Q: The target is a barstar (barnase inhibitor) domain-containing protein from Gandjariella thermophila, possibly just one domain of it: MPSPPLLHARSVPYLVDEVNLAELRRYLDEARANVVEVDMAGATSVSDVIGAVRQALPFPEWCGLSWDSVEDAFEEIREAWRFPLVLILRGLPDLLRDRTHLGLETVIRFNSLEESFSLAGDQFVVVYAGTAWS

The starting design is a 69-residue minibinder: MSKKIKVKVEIDMPTDMKPPLLFAKALKKYYEERFDLTESFINVRETAVLEEGGWKNYRYIVDVEVEND

Folding the sequences together gives this model.
């Protein structure tokens, strides 16, 4: 059975409007994906972003709140997370508007992480849910 | 003394959403600030419709060209 297109390895950001989240959740439930939702609204730093994700997904205790530390922890993260995994991240529109560098870095770094999982054979997809994308 | 930076970013989203202008504006602001440039061009265009199982997505290309004359 082919996987739904959203669950294929992706190399580009996926944006969804919050009004469509209910339909997306039903789609992912039918595909039996593991879904984790994280709200990074109010984040002012990389550590806030990573800290928000860490509250919903397991990281090794030695893993710091930096992208470098996450990269160092990659193999332990792979062993702890359950796949296929979809991470729905809320709050990106405000970051893009108000903390533009943080918002763009977040997207770039999660895209790099998605690629790393894809190369390792894991299905990890990040979806950015928000409003006012246009 | 012109600097010219071209950046292409691809973005996927459901077909019932409008082009991601917020993302395009963020890219423009980022590159203008990072390279201290005052002129830029943003082009947002759809390049593909991806469909499977009734779920349709657009792929947008956001082209940012930043130039300081």
């Amino acid at each position: 059975m082919p996987s739904p297109p959203l669950l294929h390895a992706r190399s580009v950001p996926y944006l969804v409007d919050e009004v469509n989240l209910a339909e997306l959740r039903r789609y992912l439930d039918e595909a039996r994906a593991n879904v984790v939702e994280v709200d990074m609204a109010g984040a002012t730093s990389v550590s806030d972003v990573i800290g928000a994700v860490r509250q919903a997904l397991p990281f090794p205790e030695w893993c710091g709140l930096s992208w470098d530390s996450v990269e160092d922890a990659f193999e332990e993260i792979r062993e702890a997370w359950r796949f296929p995994l979809v991470l729905i991240l809320r709050g990106l529109p405000d970051l893009l508007r108000d903390r533009t560098h943080l918002g763009l870095e977040t997207v770039i770094r999660f895209n790099s992480l998605e690629e790393s999982f894809s190369l390792a054979g894991d299905q990890f997809v990040v979806v950015y849910a928000g409003t006012a994308w246009s | 003394m012109s600097k010219k930076i071209k950046v292409k970013v691809e973005i996927d989203m459901p077909t019932d959403m409008k082009p991601p202008l917020l993302f395009a504006k963020a890219l423009k602001k980022y590159y203008e600030e990072r390279f201290d440039l005052t002129e830029s061009f943003i082009n947002v265009r759809e390049t593909a419709v991806l469909e499977e199982g009734g779920w349709k997505n657009y792929r947008y290309i956001v082209d940012v060209e930043v130039e300081n004359d």

Where does it sit?

A: The binder's first strand pairs with the target's Pro13–Leu15 stretch, near Arg10. Its first helix lies across target Leu96, Thr100 and Leu104, and meets the backbone of Trp133. All structures and binding verdicts here come from computation, not experiment.

Q: Each candidate is compared with the baseline, the best design so far. What does Met17→Gly do in the binder's loop?

A: Met17 lies against target Leu15, Val16, Asp17 and Trp133. Predicted affinity is about unchanged, so the baseline stays. Glycine holds no lasting contact, but binder Pro20 now reaches target Leu15 and may compensate.

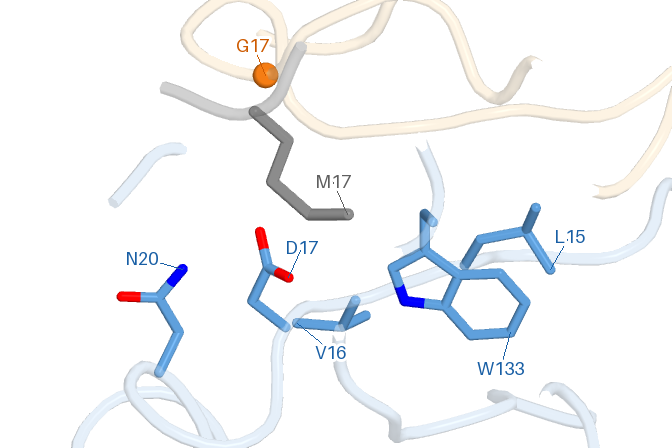
Met17→Gly near target Leu15, Val16, Asp17 and Trp133, with the old side chain gray, the new one orange and target residues blue. Only one of the repeated predictions is pictured each time, with dashes for its possible hydrogen bonds; some don't hold up in repeat predictions, and the text doesn't count them.

Q: And Asp12→Ala, in the first strand?

A: Asp12 forms a salt bridge with target Arg10, touches Val12 and Tyr14, and makes backbone hydrogen bonds with Pro13 and Leu15. The substitution is predicted to improve binding and enters the baseline. Alanine loses the bridge but keeps the backbone bonds and Tyr14, while binder Ile11 and Pro20 gain contacts. A small side chain may let the strand settle better.

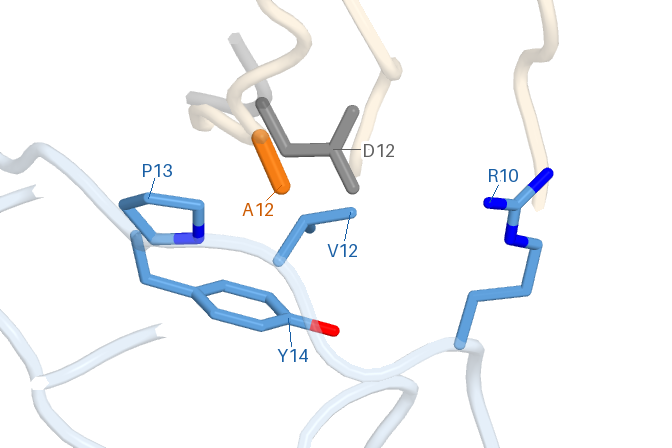
Asp12→Ala beside target Arg10, Val12, Pro13 and Tyr14.

Q: What about Trp55→Phe, in the third strand?

A: Trp55 covers target Pro5, Leu6, Tyr14 and Val16. Predicted binding holds level, and tryptophan stays. Phenylalanine retains Tyr14 and Val16, suggesting that a smaller aromatic ring suffices.

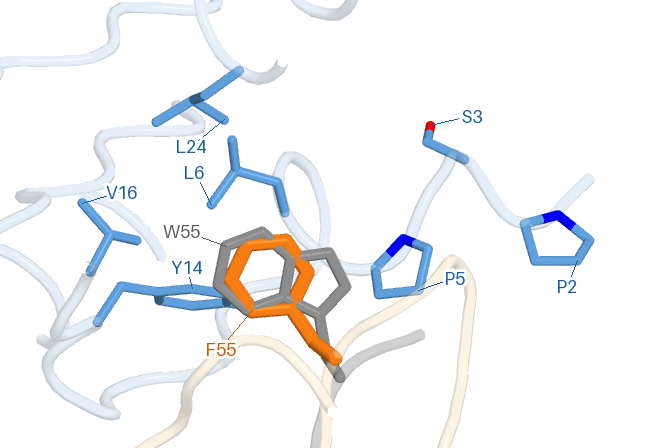
Trp55→Phe among target Pro5, Leu6, Tyr14 and Val16.

Q: Glu52→Val, in the second strand?

A: Glu52 only grazes target Pro5 and His8. The substitution is expected to make little difference and is not kept. Valine just brushes Pro5, so this position seems peripheral.

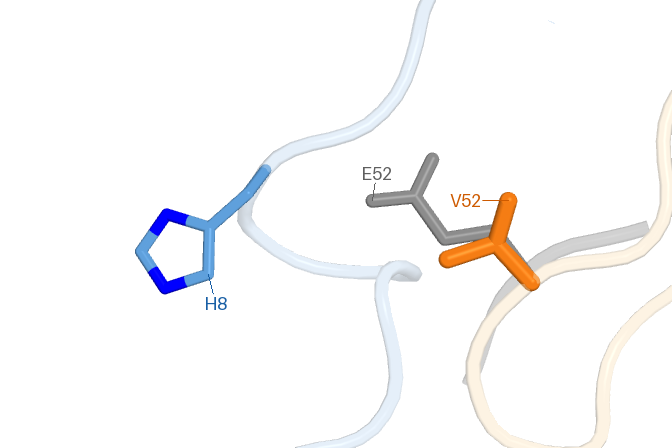
Glu52→Val near target His8.

Q: How do Ala12→Ile and Pro20→Leu fare together?

A: Ala12 pairs with the target strand, and Pro20, in the loop, rests on target Leu15 and Trp133. Predicted affinity is much lower, and the pair is dropped. Isoleucine keeps the pairing and adds target Val12, but leucine hardly reaches Leu15 and the binder shifts. Losing proline's rigidity may contribute, though the two effects are not separated.

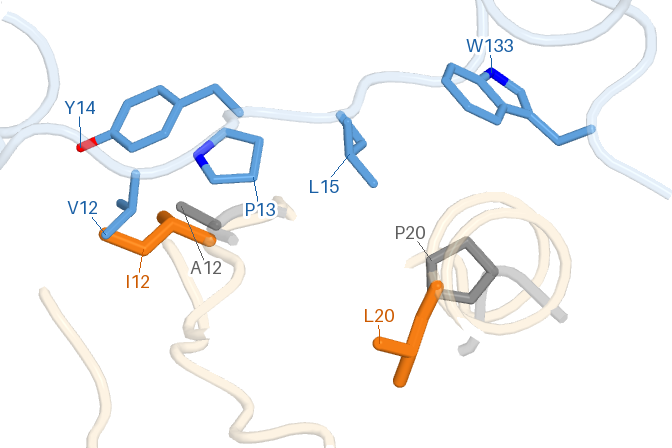
Ala12→Ile and Pro20→Leu with target Val12, Tyr14, Leu15 and Trp133.

Q: And Pro20→Ala alone?

A: This removes the same ring from target Leu15 and Trp133. It is predicted to weaken binding, so proline stays. Alanine only skims Leu15, and the binder moves, with its Pro19 taking over both contacts. Pro20 probably shapes the loop and thereby positions its neighbors.

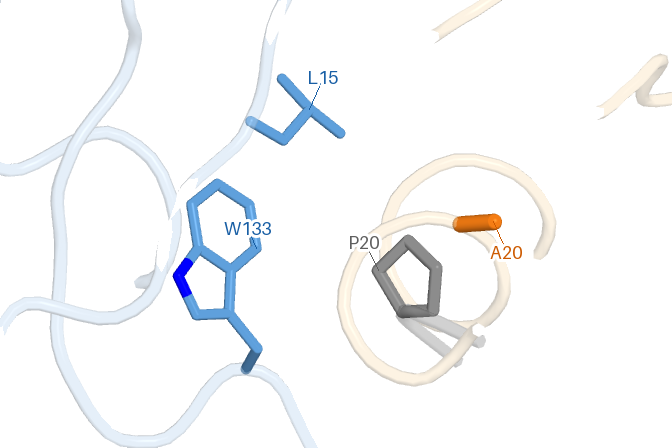
Pro20→Ala beside target Leu15 and Trp133.

Q: What happens with Ala12→Val and Leu22→Tyr?

A: Ala12 sits on target Tyr14. Leu22, in the first helix, nestles among target Pro93, Leu96, Arg97 and Trp133, bonding to the Trp133 backbone. The pair is expected to hurt and is set aside. Valine preserves the strand pairing, but tyrosine retains only Arg97, suggesting that it is too bulky for this hydrophobic niche.

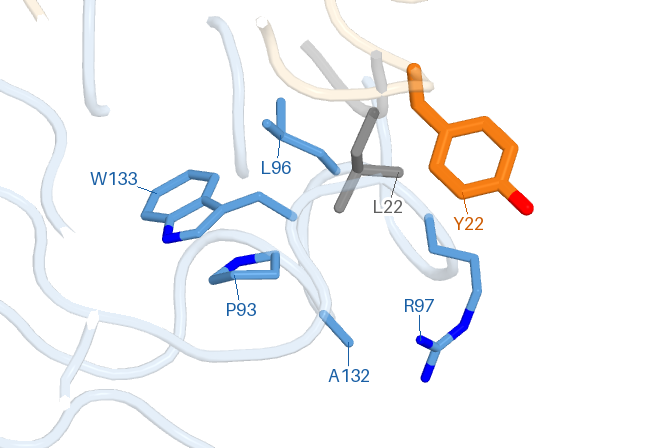
Leu22→Tyr among target Pro93, Leu96, Arg97 and Trp133.

Q: Met17→Asp with Pro20→Ala?

A: Both loop residues touch target Leu15 and Trp133, and Met17 also meets Val16. The combination is predicted to impair binding severely and is discarded. Aspartate finds no stable partner, the binder shifts, and its Leu21 and Leu22 lose their backbone bonds to Trp133. The predicted loss exceeds that of Pro20→Ala alone, perhaps because a charge suits this largely nonpolar patch poorly.

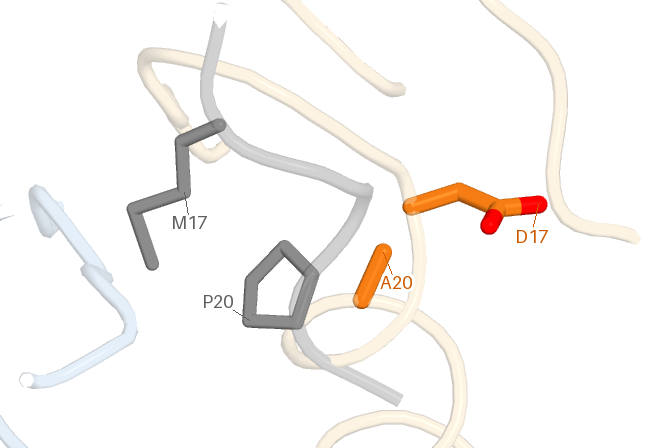
Met17→Asp and Pro20→Ala, with the old binder laid onto the new pose and no target residue close enough to draw.

Q: What of Phe23→Arg and Ala26→Gln, in the helix?

A: Both residues contact target Leu104, and Ala26 also meets Leu96. Predicted affinity is far lower, leaving the baseline in place. No reliable placement emerges, so new contacts cannot be read. Long polar side chains plausibly clash with this leucine surface, though either could be responsible.

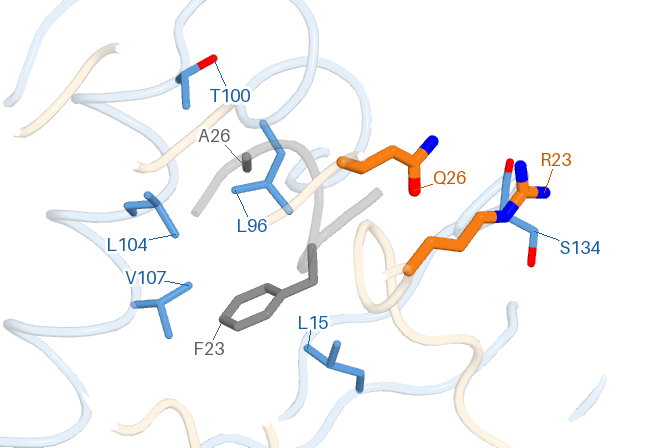
Phe23→Arg and Ala26→Gln laid onto the earlier pose, near target Leu96, Leu104 and Val107.

Q: Pro14→Asp with Gly54→Ser?

A: Pro14, in the first strand, leans on target Val16, while the loop residue Gly54 brushes Pro2. These are predicted to weaken binding and are not retained. Serine hydrogen-bonds to target Glu23. Aspartate bridges to target Arg10 and takes the backbone bonds with Pro13 and Leu15, so the strand appears to slip by two residues. Binder Ile11 loses its contacts, which may outweigh the new bridge.

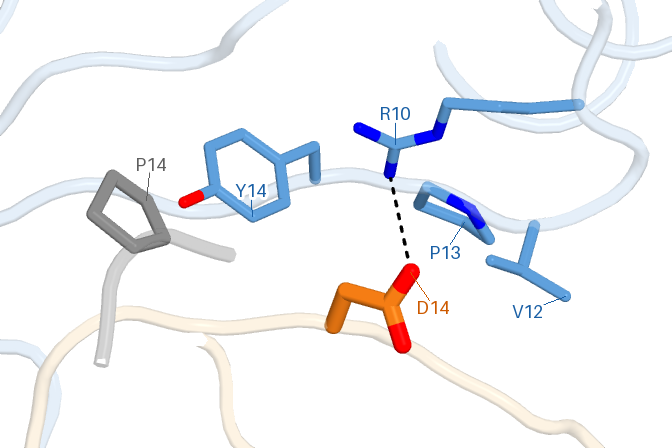
Pro14→Asp with target Arg10, Val12, Pro13 and Tyr14, the old binder laid onto the new pose.

Q: How about Lys29→Arg and Asn57→Leu?

A: Lys29, in the helix, touches and hydrogen-bonds to target Thr100. Asn57, in the third strand, scarcely reaches target Val12. Predicted affinity is higher, and both join the baseline. Arginine keeps Thr100 and adds a hydrogen bond to the target's Arg97 backbone, while leucine settles against target Arg10 and Val12. The extra bond, the nonpolar contact or both could explain the gain.

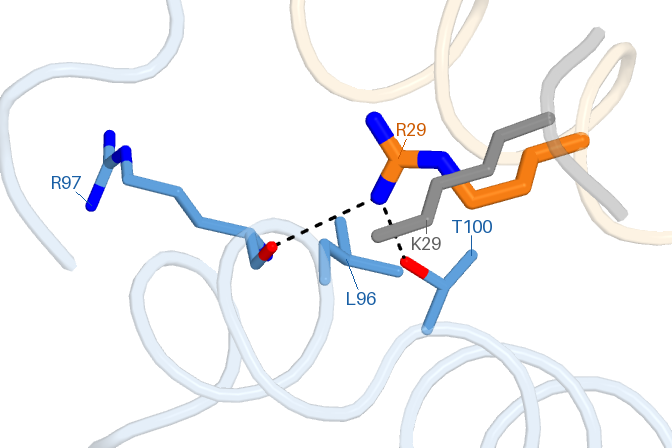
Lys29→Arg beside target Leu96, Arg97 and Thr100.

Q: Ile11→Glu with Ala26→Val?

A: Ile11, in the first strand, lies on target Pro13 and Leu15, and Ala26 faces Leu96 and Leu104. The pair is expected to hurt greatly and is dropped. The complex has no dependable predicted arrangement. Glutamate may put charge on a nonpolar patch, and branched valine may crowd the helix face.

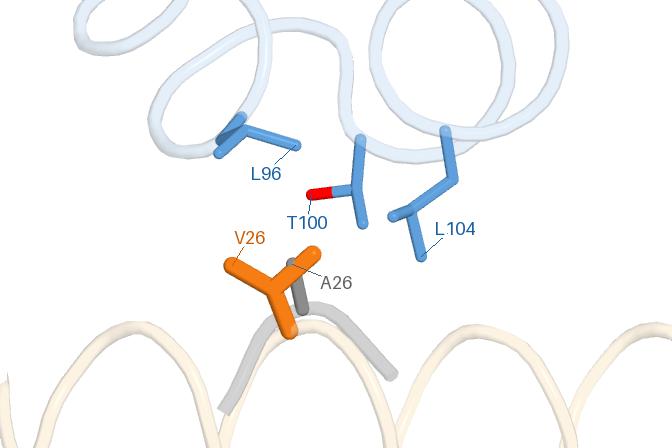
Ala26→Val laid onto the earlier pose, near target Leu96, Thr100 and Leu104.

Q: What do Ile11→Leu and Ala12→Asp do?

A: Ile11 touches target Pro13 and Leu15, while Ala12 pairs with their backbone. Together the substitutions are predicted to impair binding, and neither stays. Leucine loses Leu15, and aspartate restores the bridge to target Arg10. As in the starting design, that bridge apparently does not repay the cost of a larger residue here.

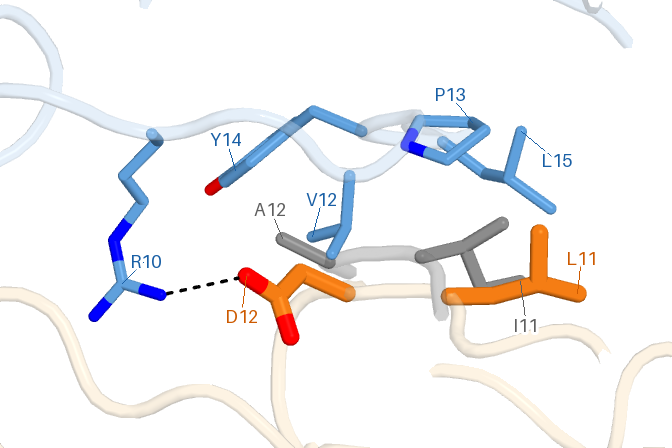
Ile11→Leu and Ala12→Asp with target Arg10, Pro13, Tyr14 and Leu15.

Q: And Glu10→Lys with Arg29→Val?

A: Glu10, in the first strand, forms a salt bridge with target Arg10. Arg29 hydrogen-bonds to target Arg97 and Thr100. Predicted affinity is lower, so the baseline stands. Lysine merely grazes target Val12 and Pro13, and valine touches Thr100 without bonding. Losing polar links at both ends of the interface is the likely cost.

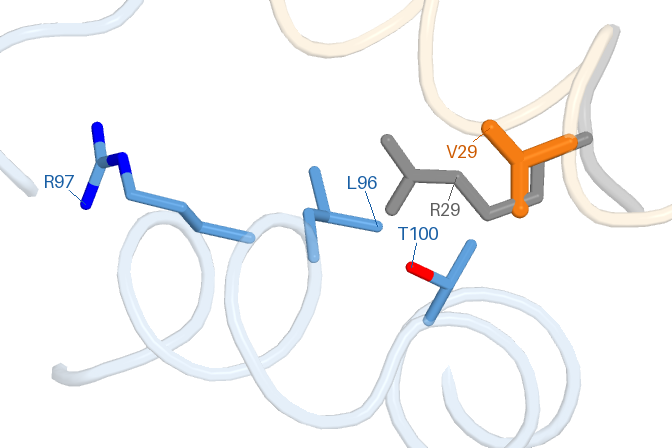
Arg29→Val beside target Leu96, Arg97 and Thr100.

Q: Pro14→Thr with Ala26→Tyr?

A: Pro14 contacts target Val16 and Asn20, and Ala26 sits against Leu96 and Leu104. This candidate is predicted to weaken binding sharply and is discarded. Threonine makes only glancing contacts. Tyrosine bonds to the target's Leu96 backbone and reaches Arg97 and Thr100, but binder Leu22 loses Pro93 and Leu96. The large ring may wedge the helix away.

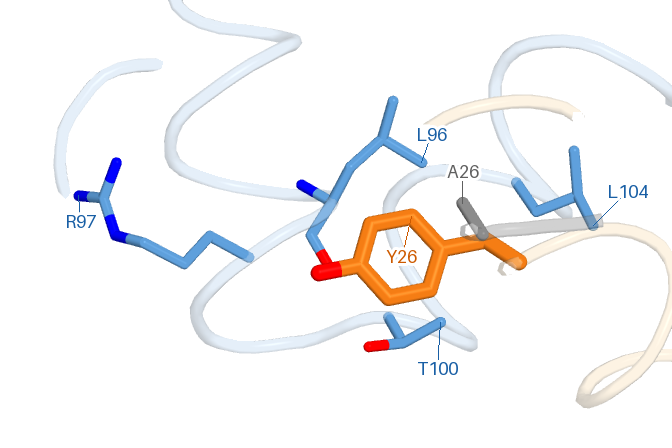
Ala26→Tyr among target Leu96, Arg97, Thr100 and Leu104.

Q: What about Met17→Ser and Arg29→Gln?

A: Met17 spans target Leu15, Val16, Asp17 and Trp133, and Arg29 bonds to Arg97 and Thr100. Predicted binding is much the same, and neither is adopted. Serine just brushes target Asn20, while binder Met13 gains Leu15 and Trp133, perhaps filling in. Glutamine keeps the Thr100 bond, hinting that the one to Arg97 is dispensable.

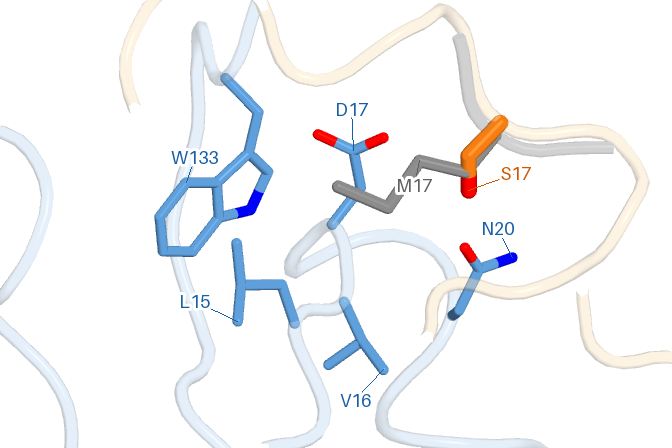
Met17→Ser near target Leu15, Asp17, Asn20 and Trp133.

Q: Asp16→Gly with Leu50→Lys?

A: Asp16, in the loop, lightly touches target Asn20, and Leu50, in the second strand, skims His8 and Arg10. The pair is expected to be neutral, leaving the baseline unchanged. Neither new residue holds a contact, consistent with positions on the rim.

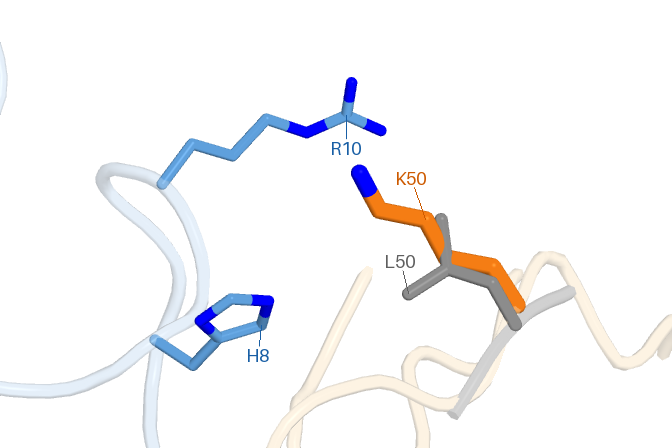
Leu50→Lys near target His8 and Arg10.

Q: And Met13→Val with Ala48→Glu?

A: Met13, in the first strand, hardly reaches target Leu15, and Ala48, in the second, has no lasting contact. The pair is predicted to strengthen binding and becomes the baseline. Valine sits against Leu15, and its branched shape favors strands, which may help. Glutamate stays clear of the target, so contacts do not explain any share it has.

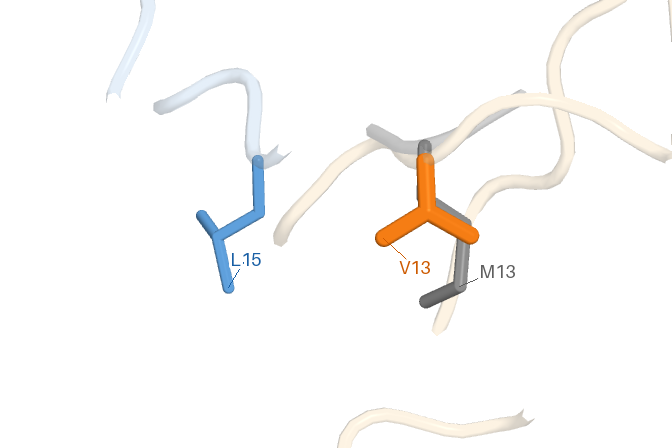
Met13→Val beside target Leu15.

Q: What happens with Ala12→Glu and Pro20→Ala?

A: Ala12 bonds to the backbone of target Pro13 and Leu15, and Pro20 rests on Leu15. Predicted affinity is much lower, and both are dropped. Glutamate bridges to target Arg10, but binder Glu10 loses its own bridge and the Pro13 backbone bond disappears. Alanine loses contact and the binder shifts, so a loosened loop probably compounds the disturbed pairing.

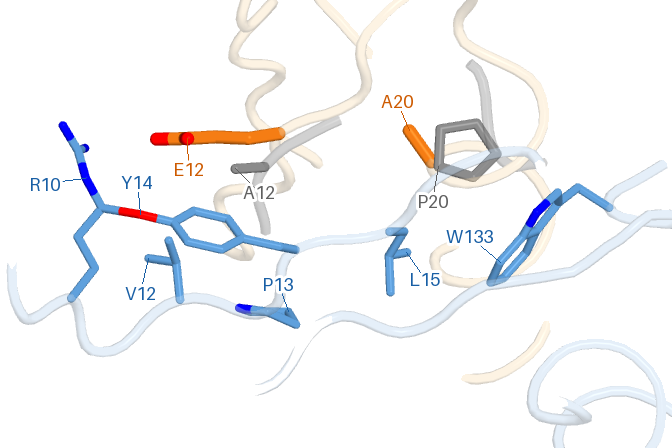
Ala12→Glu and Pro20→Ala with target Arg10, Pro13, Leu15 and Trp133.

Q: Which design comes out best?

A: The one carrying Asp12→Ala, Met13→Val, Lys29→Arg, Ala48→Glu and Asn57→Leu. Its interface is confidently modelled, and its predicted affinity is far higher than the starting design's: MSKKIKVKVEIAVPTDMKPPLLFAKALKRYYEERFDLTESFINVRETEVLEEGGWKLYRYIVDVEVEND

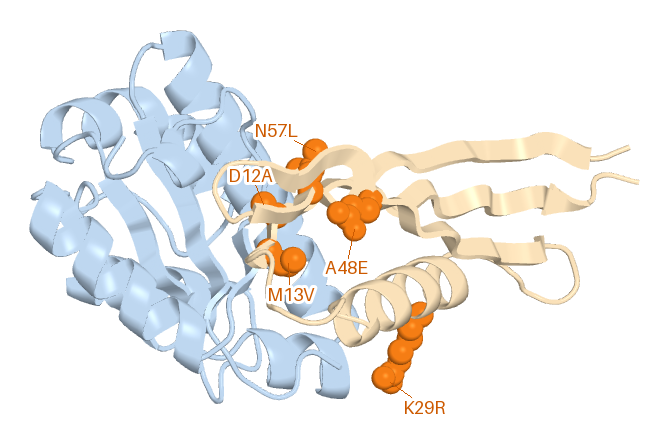
The final complex, with the target pale blue, the binder pale orange and side chains that differ from the start as orange spheres.

Q: What does this target want from a binder?

A: The predictions favor a strand paired with target Pro13–Leu15, with small Ala12 between branched, nonpolar Ile11 and Val13. Binder Glu10 meets the charge of target Arg10, Pro14 and Pro20 appear to hold the alignment, and an aromatic residue at 55 and Leu57 cover the neighboring surface.

On the helix, they favor backbone bonds from Leu21 and Leu22 to target Trp133, with Leu22, Phe23 and compact Ala26 against the hydrophobic patch around target Leu96 and Leu104. Binder position 29 suits a long hydrogen-bond donor reaching target Thr100. Positions 16, 50 and 52 look permissive, and 17 tolerates small neutral residues.

The predictions argue against replacing Pro20, and against trading strand fit for a salt bridge at binder position 12 or 14. They also disfavor bulk at 22 or 26 and charge at 11, 17 or 23, though those warnings rest on paired substitutions.